# Mutating a minibinder against a Paludibaculum HPF/RaiA family protein

Target, an HPF/RaiA family ribosome-associated protein: MNLSIRTHGIELTGELQQYVERRIGFALDRYETRLSEVVVYLDDTNGPKGGVDKLCQITAELPGIDRVKILEQNATFAGAVDGAARRLGYRIHQVLRRRRPEDAQHRLHRRAARLESVGGAV

Starting binder, 93 residues: HMSVEDMIDRIFDLFDSGLSPEDEDEVAEFLARLVRRADPEDLVEFFHEYMSPRDFEKLIRIAERLLRRRPERDEKLERFLRLLREYAERFRQ

This is the structural model for those sequences.
């Protein structure tokens, strides 16, 4: 699993980078062999206005299955990252639980082979 | 019909779709069934792990409405709501 952090209009401090790496690493540890790329985008959408204006977008690639995207906002980057990490963990769980299109096609193929062997055996 | 896992999965889908008033009623119905089928603390720990703080607070509000509408005392739902409120403090530093 490769983790990348990108920022727009803000400085990626060492402290923020370490937090993101630890928080995302913890959330995705159980899926490490299922993921190829994880990209975290951080943006300050309102700047000086304040409020709920820190954006975290995470894109996670599940090879051969799907690409997952989570968007979370918070008053702080740590809060946005935390919320995004929580939601990402469950979204990957859902995608893996809900069988890939390849599995659906493979099951249909096995049914066809099974029918052919029963009917053709005579 | 639905397994515990299927009901939880549906709840997360409803939160991700933006929670219309009808969606909130559906979440409440699933919560009422879930607290009978799984340990309330296990449910709260699961929701706390996988929900953003904002969605978790919405879940609390839905559970509060559900409890107010119960015709009889519901000790499992009361415990579930108490645990939700306790776990909500863990988002704050």
């Amino acid at each position: 699993m490769n983790l990348s952090i990108r920022t727009h209009g803000i400085e990626l401090t060492g402290e923020l980078q370490q937090y993101v790496e630890r928080r995302i690493g913890f959330a995705l540890d159980r899926y490490e062999t299922r993921l190829s790329e994880v990209v975290v985008y951080l943006d300050d959408t309102n700047g000086p206005k304040g409020g709920v204006d820190k954006l975290c977008q995470i894109t996670a690639e599940l090879p051969g299955i799907d690409r997952v995207k989570i968007l979370e906002q918070n008053a702080t980057f740590a809060g946005a990252v935390d919320g995004a990490a929580r939601r990402l963990g469950y979204r990957i769980h859902q995608v893996l639980r809900r069988r890939r299109p390849e599995d659906a096609q493979h099951r249909l193929h096995r049914r066809a082979a099974r029918l052919e062997s029963v009917g053709g055996a005579v | 019909h639905m397994s515990v896992e299927d009901m939880i999965d549906r709840i997360f889908d409803l939160f991700d779709s933006g929670l219309s008033p009808e969606d909130e009623d559906e979440v409440a119905e699933f919560l009422a069934r879930l607290v009978r089928r799984a340990d309330p603390e296990d449910l709260v720990e699961f929701f706390h792990e996988y929900m953003s703080p904002r969605d978790f607070e919405k879940l609390i509000r839905i559970a509060e409405r559900l409890l107010r509408r119960r015709p009889e005392r519901d000790e499992k739902l009361e415990r579930f709501l108490r645990l939700l409120r306790e776990y909500a403090e863990r988002f704050r530093q």

The site centres on a target helix carrying R86, R87, Y90, R91, Q94, R97 and R98, with R30 on a nearby loop. The binder meets this basic surface mainly through helices 1 and 3. All structures and outcomes here are computational predictions, untested by experiment.

## E5D+D42E

According to the structural model, E5D+D42E decreases binding. In binder helix 1, the shorter D5 only packs against target R97, where E5 forms a salt bridge. Binder D6 and D13 also lose their bridges to target R97 and R98. Position 42 has no steady contact either way, so weaker charge pairing is the likely cost. The starting design remains the running best.

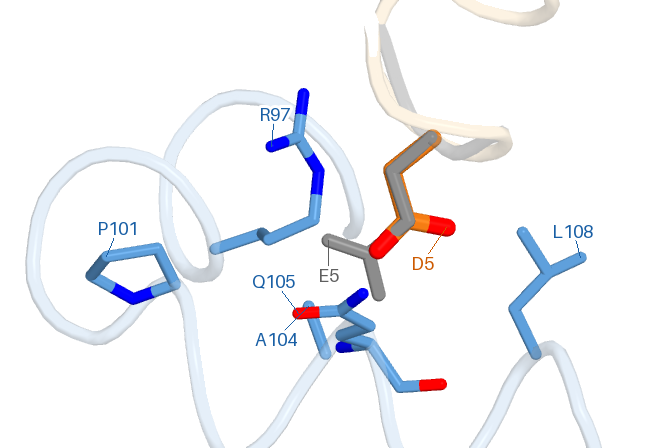
E5D near target R97, with the old side chain gray, the new one orange and target residues blue. Each close-up shows one of several predicted models, with close polar atoms joined by dashes; the description keeps to bonds found in a majority of the models.

## H48E+Y50V

The H48E+Y50V variant is predicted to lose much of its affinity, and no reliable pose emerges. In helix 3 of the running best, H48 makes a backbone hydrogen bond to target R86, while Y50 hydrogen-bonds to R30 and lies against G89 and Y90. Valine probably cannot fill that space, though H48E may contribute. Both are discarded.

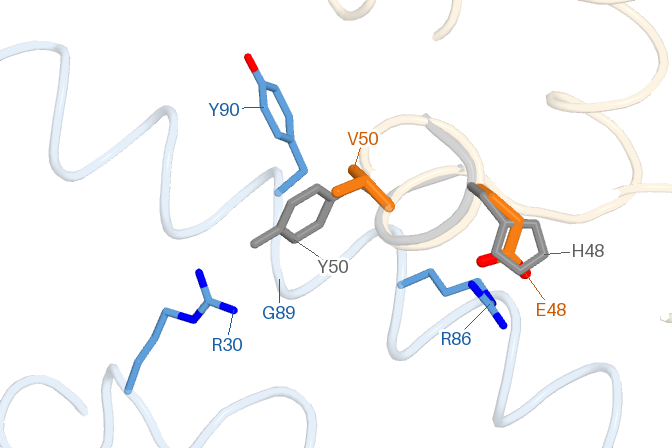
H48E+Y50V laid onto the earlier pose, by target R30, R86, G89 and Y90.

## F12Q+D16F

Provided F12Q+D16F is present, the binder's modelled hold loosens sharply, leaving its placement uncertain. The pair removes the F12 ring from target Y90 and the D16 carboxylate from target R87 and R91. Either loss could matter, and neither mutation is kept.

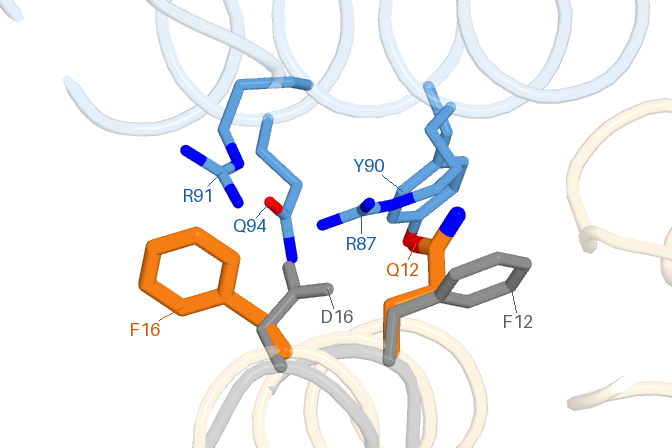
F12Q+D16F laid onto the earlier pose, by target R87, Y90, R91 and Q94.

## E5Q+D9M

With E5Q+D9M, the computed complex seems far more loosely bound and has no dependable arrangement. Binder E5 normally pairs with target R97, and D9 pairs with R98 while hydrogen-bonding to Y90 and Q94. Neutral side chains cannot form those salt bridges, which plausibly explains the drop. The running best is unchanged.

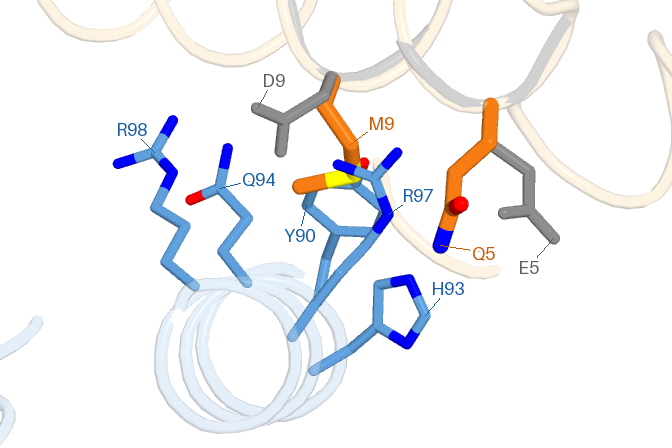
E5Q+D9M laid onto the earlier pose, by target Y90, Q94, R97 and R98.

## Y50N+M51A

The model predicts that Y50N+M51A decreases binding. N50 still touches target Y90 but lacks the tyrosine's contacts with G89 and R30. Loop position 51 only grazes target R86 before and after. Binder D55 also comes close to target E72, so repulsion may add to the cost of losing the ring. The pair is dropped.

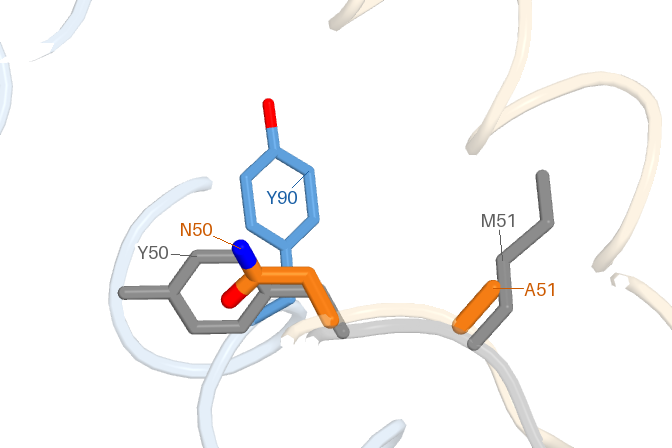
Y50N+M51A beside target Y90, with the old binder laid onto the new pose.

## Y50I+F91L

The Y50I+F91L variant is expected to lose a great deal of affinity, with no trustworthy pose. It removes the aromatic rings that meet target G89 and Y90 (binder Y50) and R86 (binder F91, in helix 5). Greasy side chains alone may be poor substitutes for flat rings here. Neither is kept.

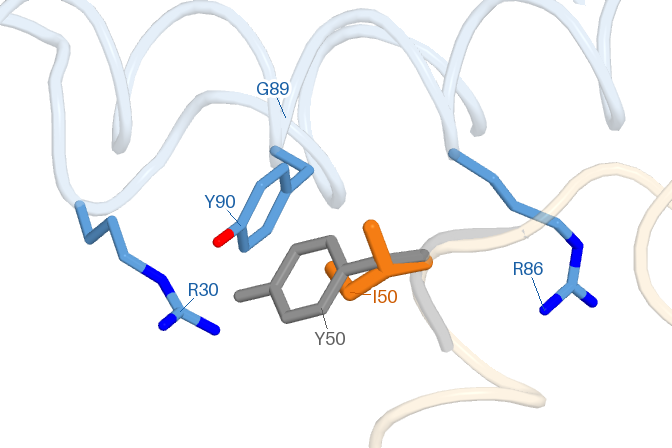
Y50I laid onto the earlier pose, by target R30, R86, G89 and Y90.

## F12H+H48Y

Provided F12H+H48Y is present, the predicted hold tightens. H12 packs against target Y90 as phenylalanine does, and Y48 keeps the backbone hydrogen bond to R86. Binder D9 gains a backbone hydrogen bond to target Y90. A smaller, more polar ring at 12 may let helix 1 seat better, but the credit cannot be divided. This variant becomes the running best.

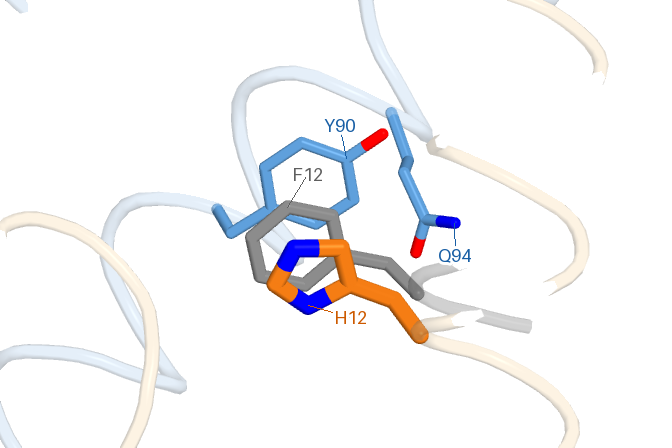
F12H beside target Y90 and Q94.

## D6S+H12N

With D6S+H12N, the modelled complex seems much more loosely bound, and the binder has no clear position. Serine gives up the D6 salt bridge to target R97, and asparagine removes the ring against Y90. As with glutamine earlier, an amide at 12 may offer too little packing surface. The pair is discarded.

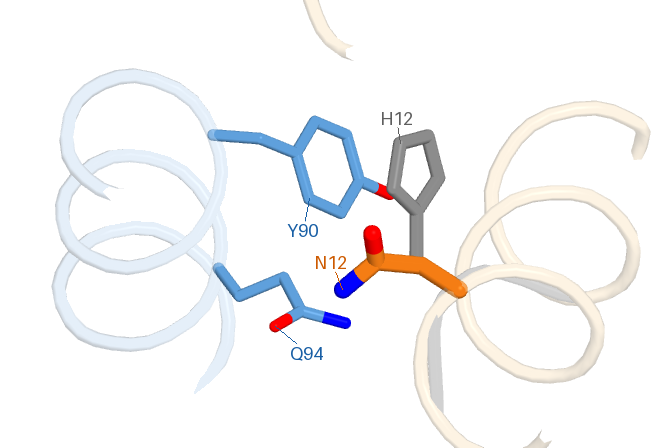
H12N laid onto the earlier pose, by target Y90 and Q94.

## A38V+D42E

According to the model, A38V+D42E increases binding. Neither loop position 38 nor helix 3 position 42 touches the target steadily, before or after, so the contacts do not explain the gain. Both mutations join the running best.

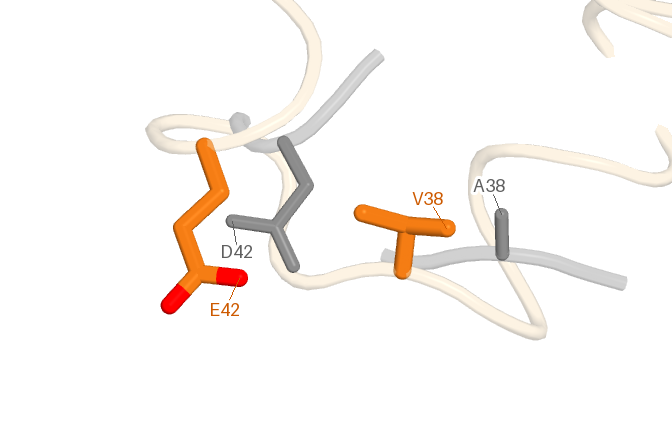
A38V+D42E, with no target residue close enough to draw.

## E49K+F91Y

The E49K+F91Y variant is predicted to lose affinity. Binder E49, which by now only brushes target R30 and R86, becomes a positive charge close to R30. Y91 packs against R86 as F91 does, while binder D6 loses its bridge to R97. Repulsion from the lysine is a reasonable suspect. Neither mutation carries forward.

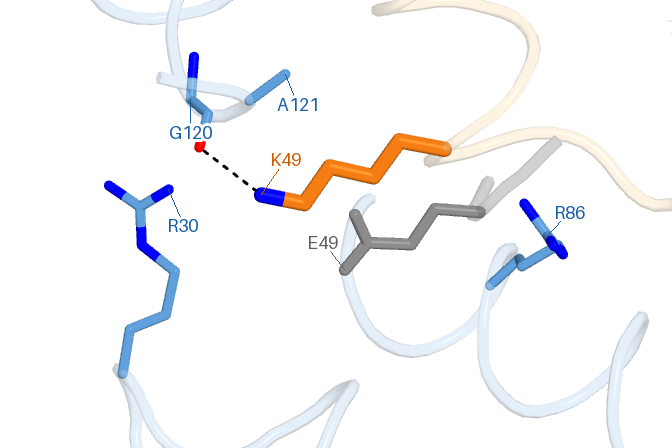
E49K near target R30 and R86.

## E5L+Y50V

Provided E5L+Y50V is present, the computed hold loosens greatly and no credible pose remains. Leucine cannot pair with target R97 as E5 does, and valine again takes away the ring covering G89 and Y90. The running best stands.

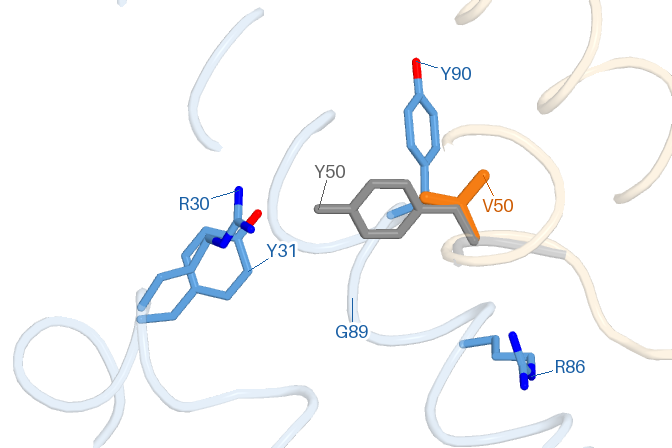
Y50V laid onto the earlier pose, by target R30, R86, G89 and Y90.

## E5D+E49Q

With E5D+E49Q, the predicted complex seems more tightly bound. The pose shifts, and Q49 packs against target F26 and hydrogen-bonds to its backbone, replacing the glancing contacts of E49. Binder F46 and Y50 gain packing against target H93, and binder R54 hydrogen-bonds to the backbone of Q73.

D5 again merely packs against target R97, while the D6 bridge to R97 and the D13 hydrogen bond to Q94 disappear. Since E5D earlier accompanied a predicted loss, Q49 is the likelier source of the gain, although it is not tested alone. This is the new running best.

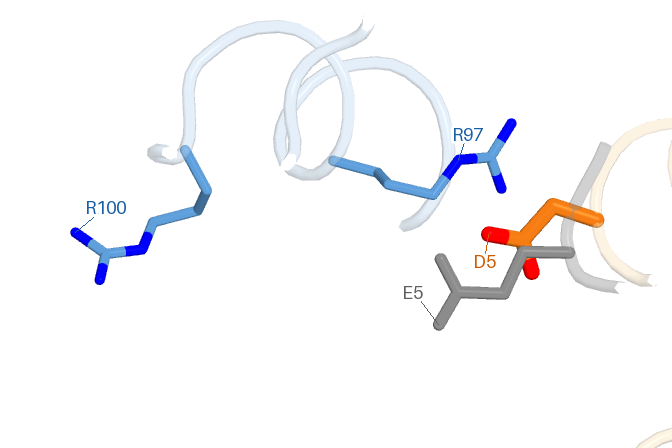
E5D near target R97 and R100.

## D9E+F46Y

The model predicts that D9E+F46Y greatly decreases binding. The pose moves again. The longer E9 bridges target R97 and R98 and still bonds to Q94, but loses the hydrogen bonds D9 makes to Y90. Y46 only skims target Y90 and H93, where F46 packs, and binder D5 leaves R97. Added charge pairing apparently cannot make up for a poorer fit around Y90. The pair is dropped.

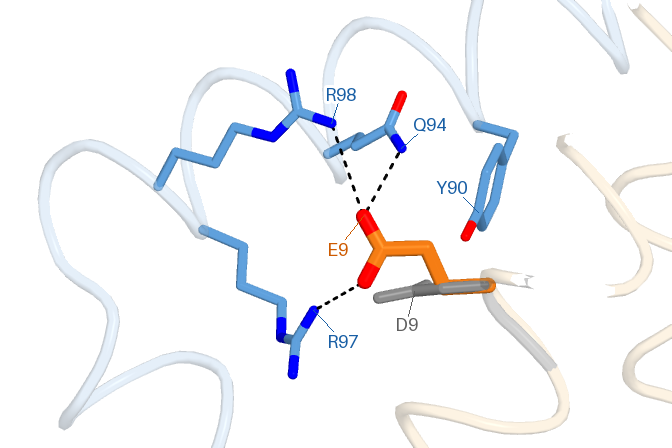
D9E by target Y90, Q94, R97 and R98, with the old binder laid onto the new pose.

## S17A+D39N

The S17A+D39N variant is expected to keep roughly the affinity of the running best. Position 17 in helix 1 and position 39 in a loop make no steady target contact in either form, consistent with the small effect. Neither is adopted.

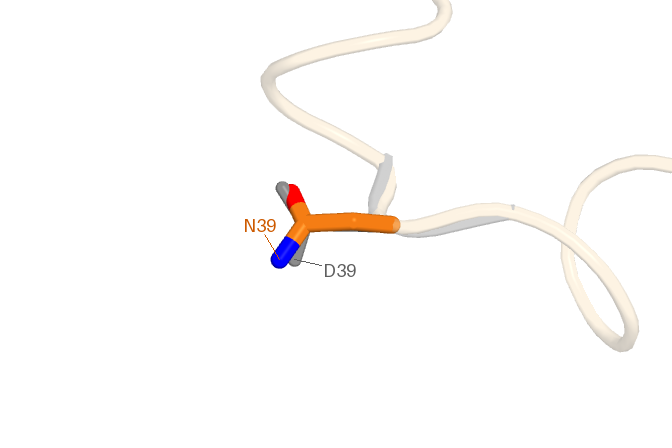
D39N with the old binder laid onto the new pose and no target residue close enough to draw.

## D23G+D39N

Provided D23G+D39N is present, the modelled grip holds about steady. Neither position 23 in helix 2 nor position 39 engages the target, before or after, which suggests that acids matter mainly where they meet a partner. The running best is unchanged.

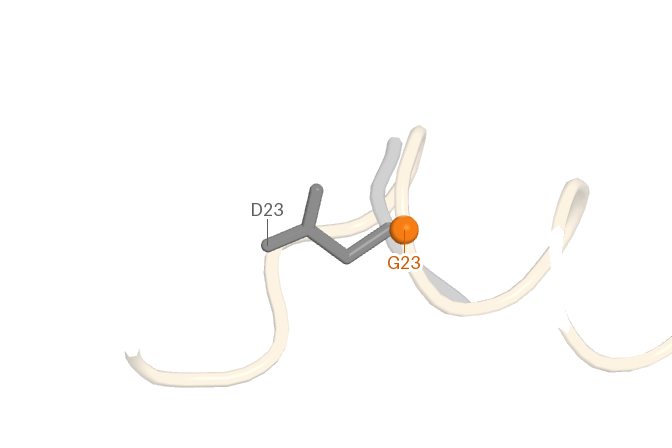
D23G, with no target residue close enough to draw.

## I8L+Y50R

With I8L+Y50R, the computed complex seems far more loosely bound and lacks a reliable pose. Binder I8 only grazes target Y90, whereas Y50 now hydrogen-bonds to Y31 and packs against G89, Y90 and H93. Swapping that ring for a positive charge on a basic surface is the more probable cause. Both are discarded.

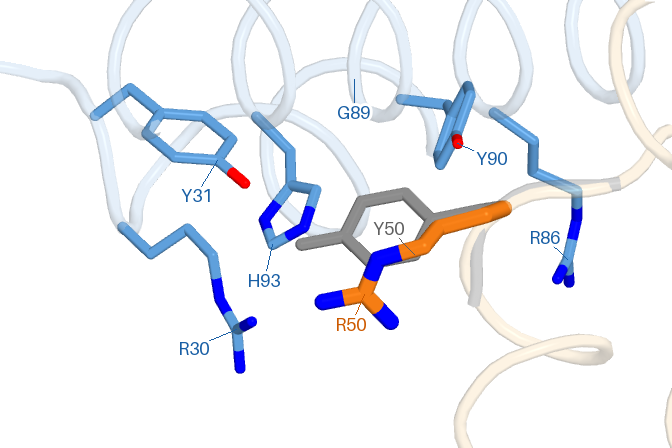
Y50R laid onto the earlier pose, by target R30, Y31, G89, Y90 and H93.

## H12Y+F91Y

According to the model, H12Y+F91Y decreases binding. Y12 still packs against target Y90, but binder D9 loses the backbone hydrogen bond that appeared alongside H12. Y91 makes only slight contact with target R86. The bulkier rings may fit less well, and neither is kept.

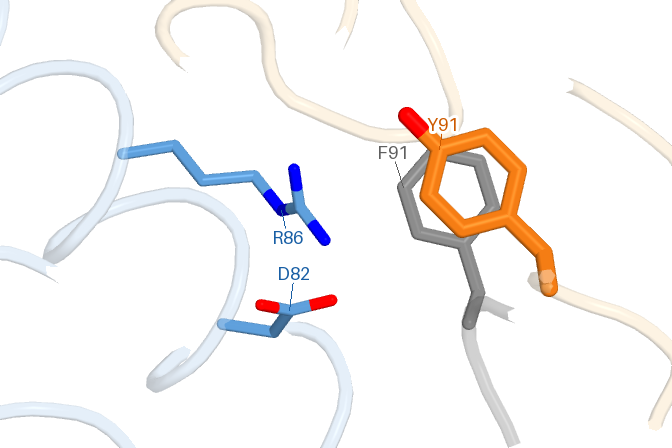
F91Y near target D82 and R86.

## The final design

The overall best carries E5D+F12H+A38V+D42E+H48Y+E49Q. It is predicted to bind far better than the starting design, with a confidently modelled interface.

Final sequence: HMSVDDMIDRIHDLFDSGLSPEDEDEVAEFLARLVRRVDPEELVEFFYQYMSPRDFEKLIRIAERLLRRRPERDEKLERFLRLLREYAERFRQ

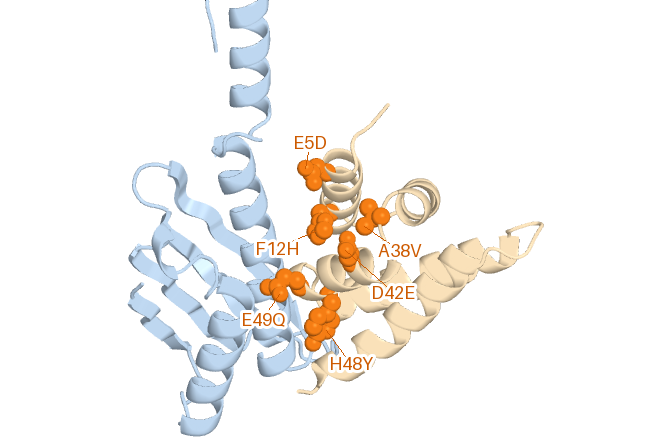
The final complex, with the target pale blue, the binder pale orange and side chains that differ from the start as orange spheres.

## What this target wants

The predictions favor rings gathered around target Y90: histidine at binder position 12, phenylalanine at 46 and tyrosine at 50. Y50 also covers target G89, which has no side chain to obstruct a ring. Every variant replacing Y50 fares worse, though each carries a second mutation.

They also favor acids facing the target's arginines. Binder D9 pairs with R97 and hydrogen-bonds to Y90 and Q94, and D16 pairs with R87 and R91. Position 5 accepts either acid, depending on the rest of the design. Binder Y48 and F91 pack against target R86, Y48 and neutral Q49 meet F26, and R54 pairs with E72.

The changes to avoid, all judged from paired mutations, are new positive charges at 49 or 50, non-aromatic residues at 12 or 50, and neutralizing the interface acids of helix 1. Even conservative swaps, such as glutamate at 9 or tyrosine at 12, 46 or 91, appear only in variants predicted to bind more weakly.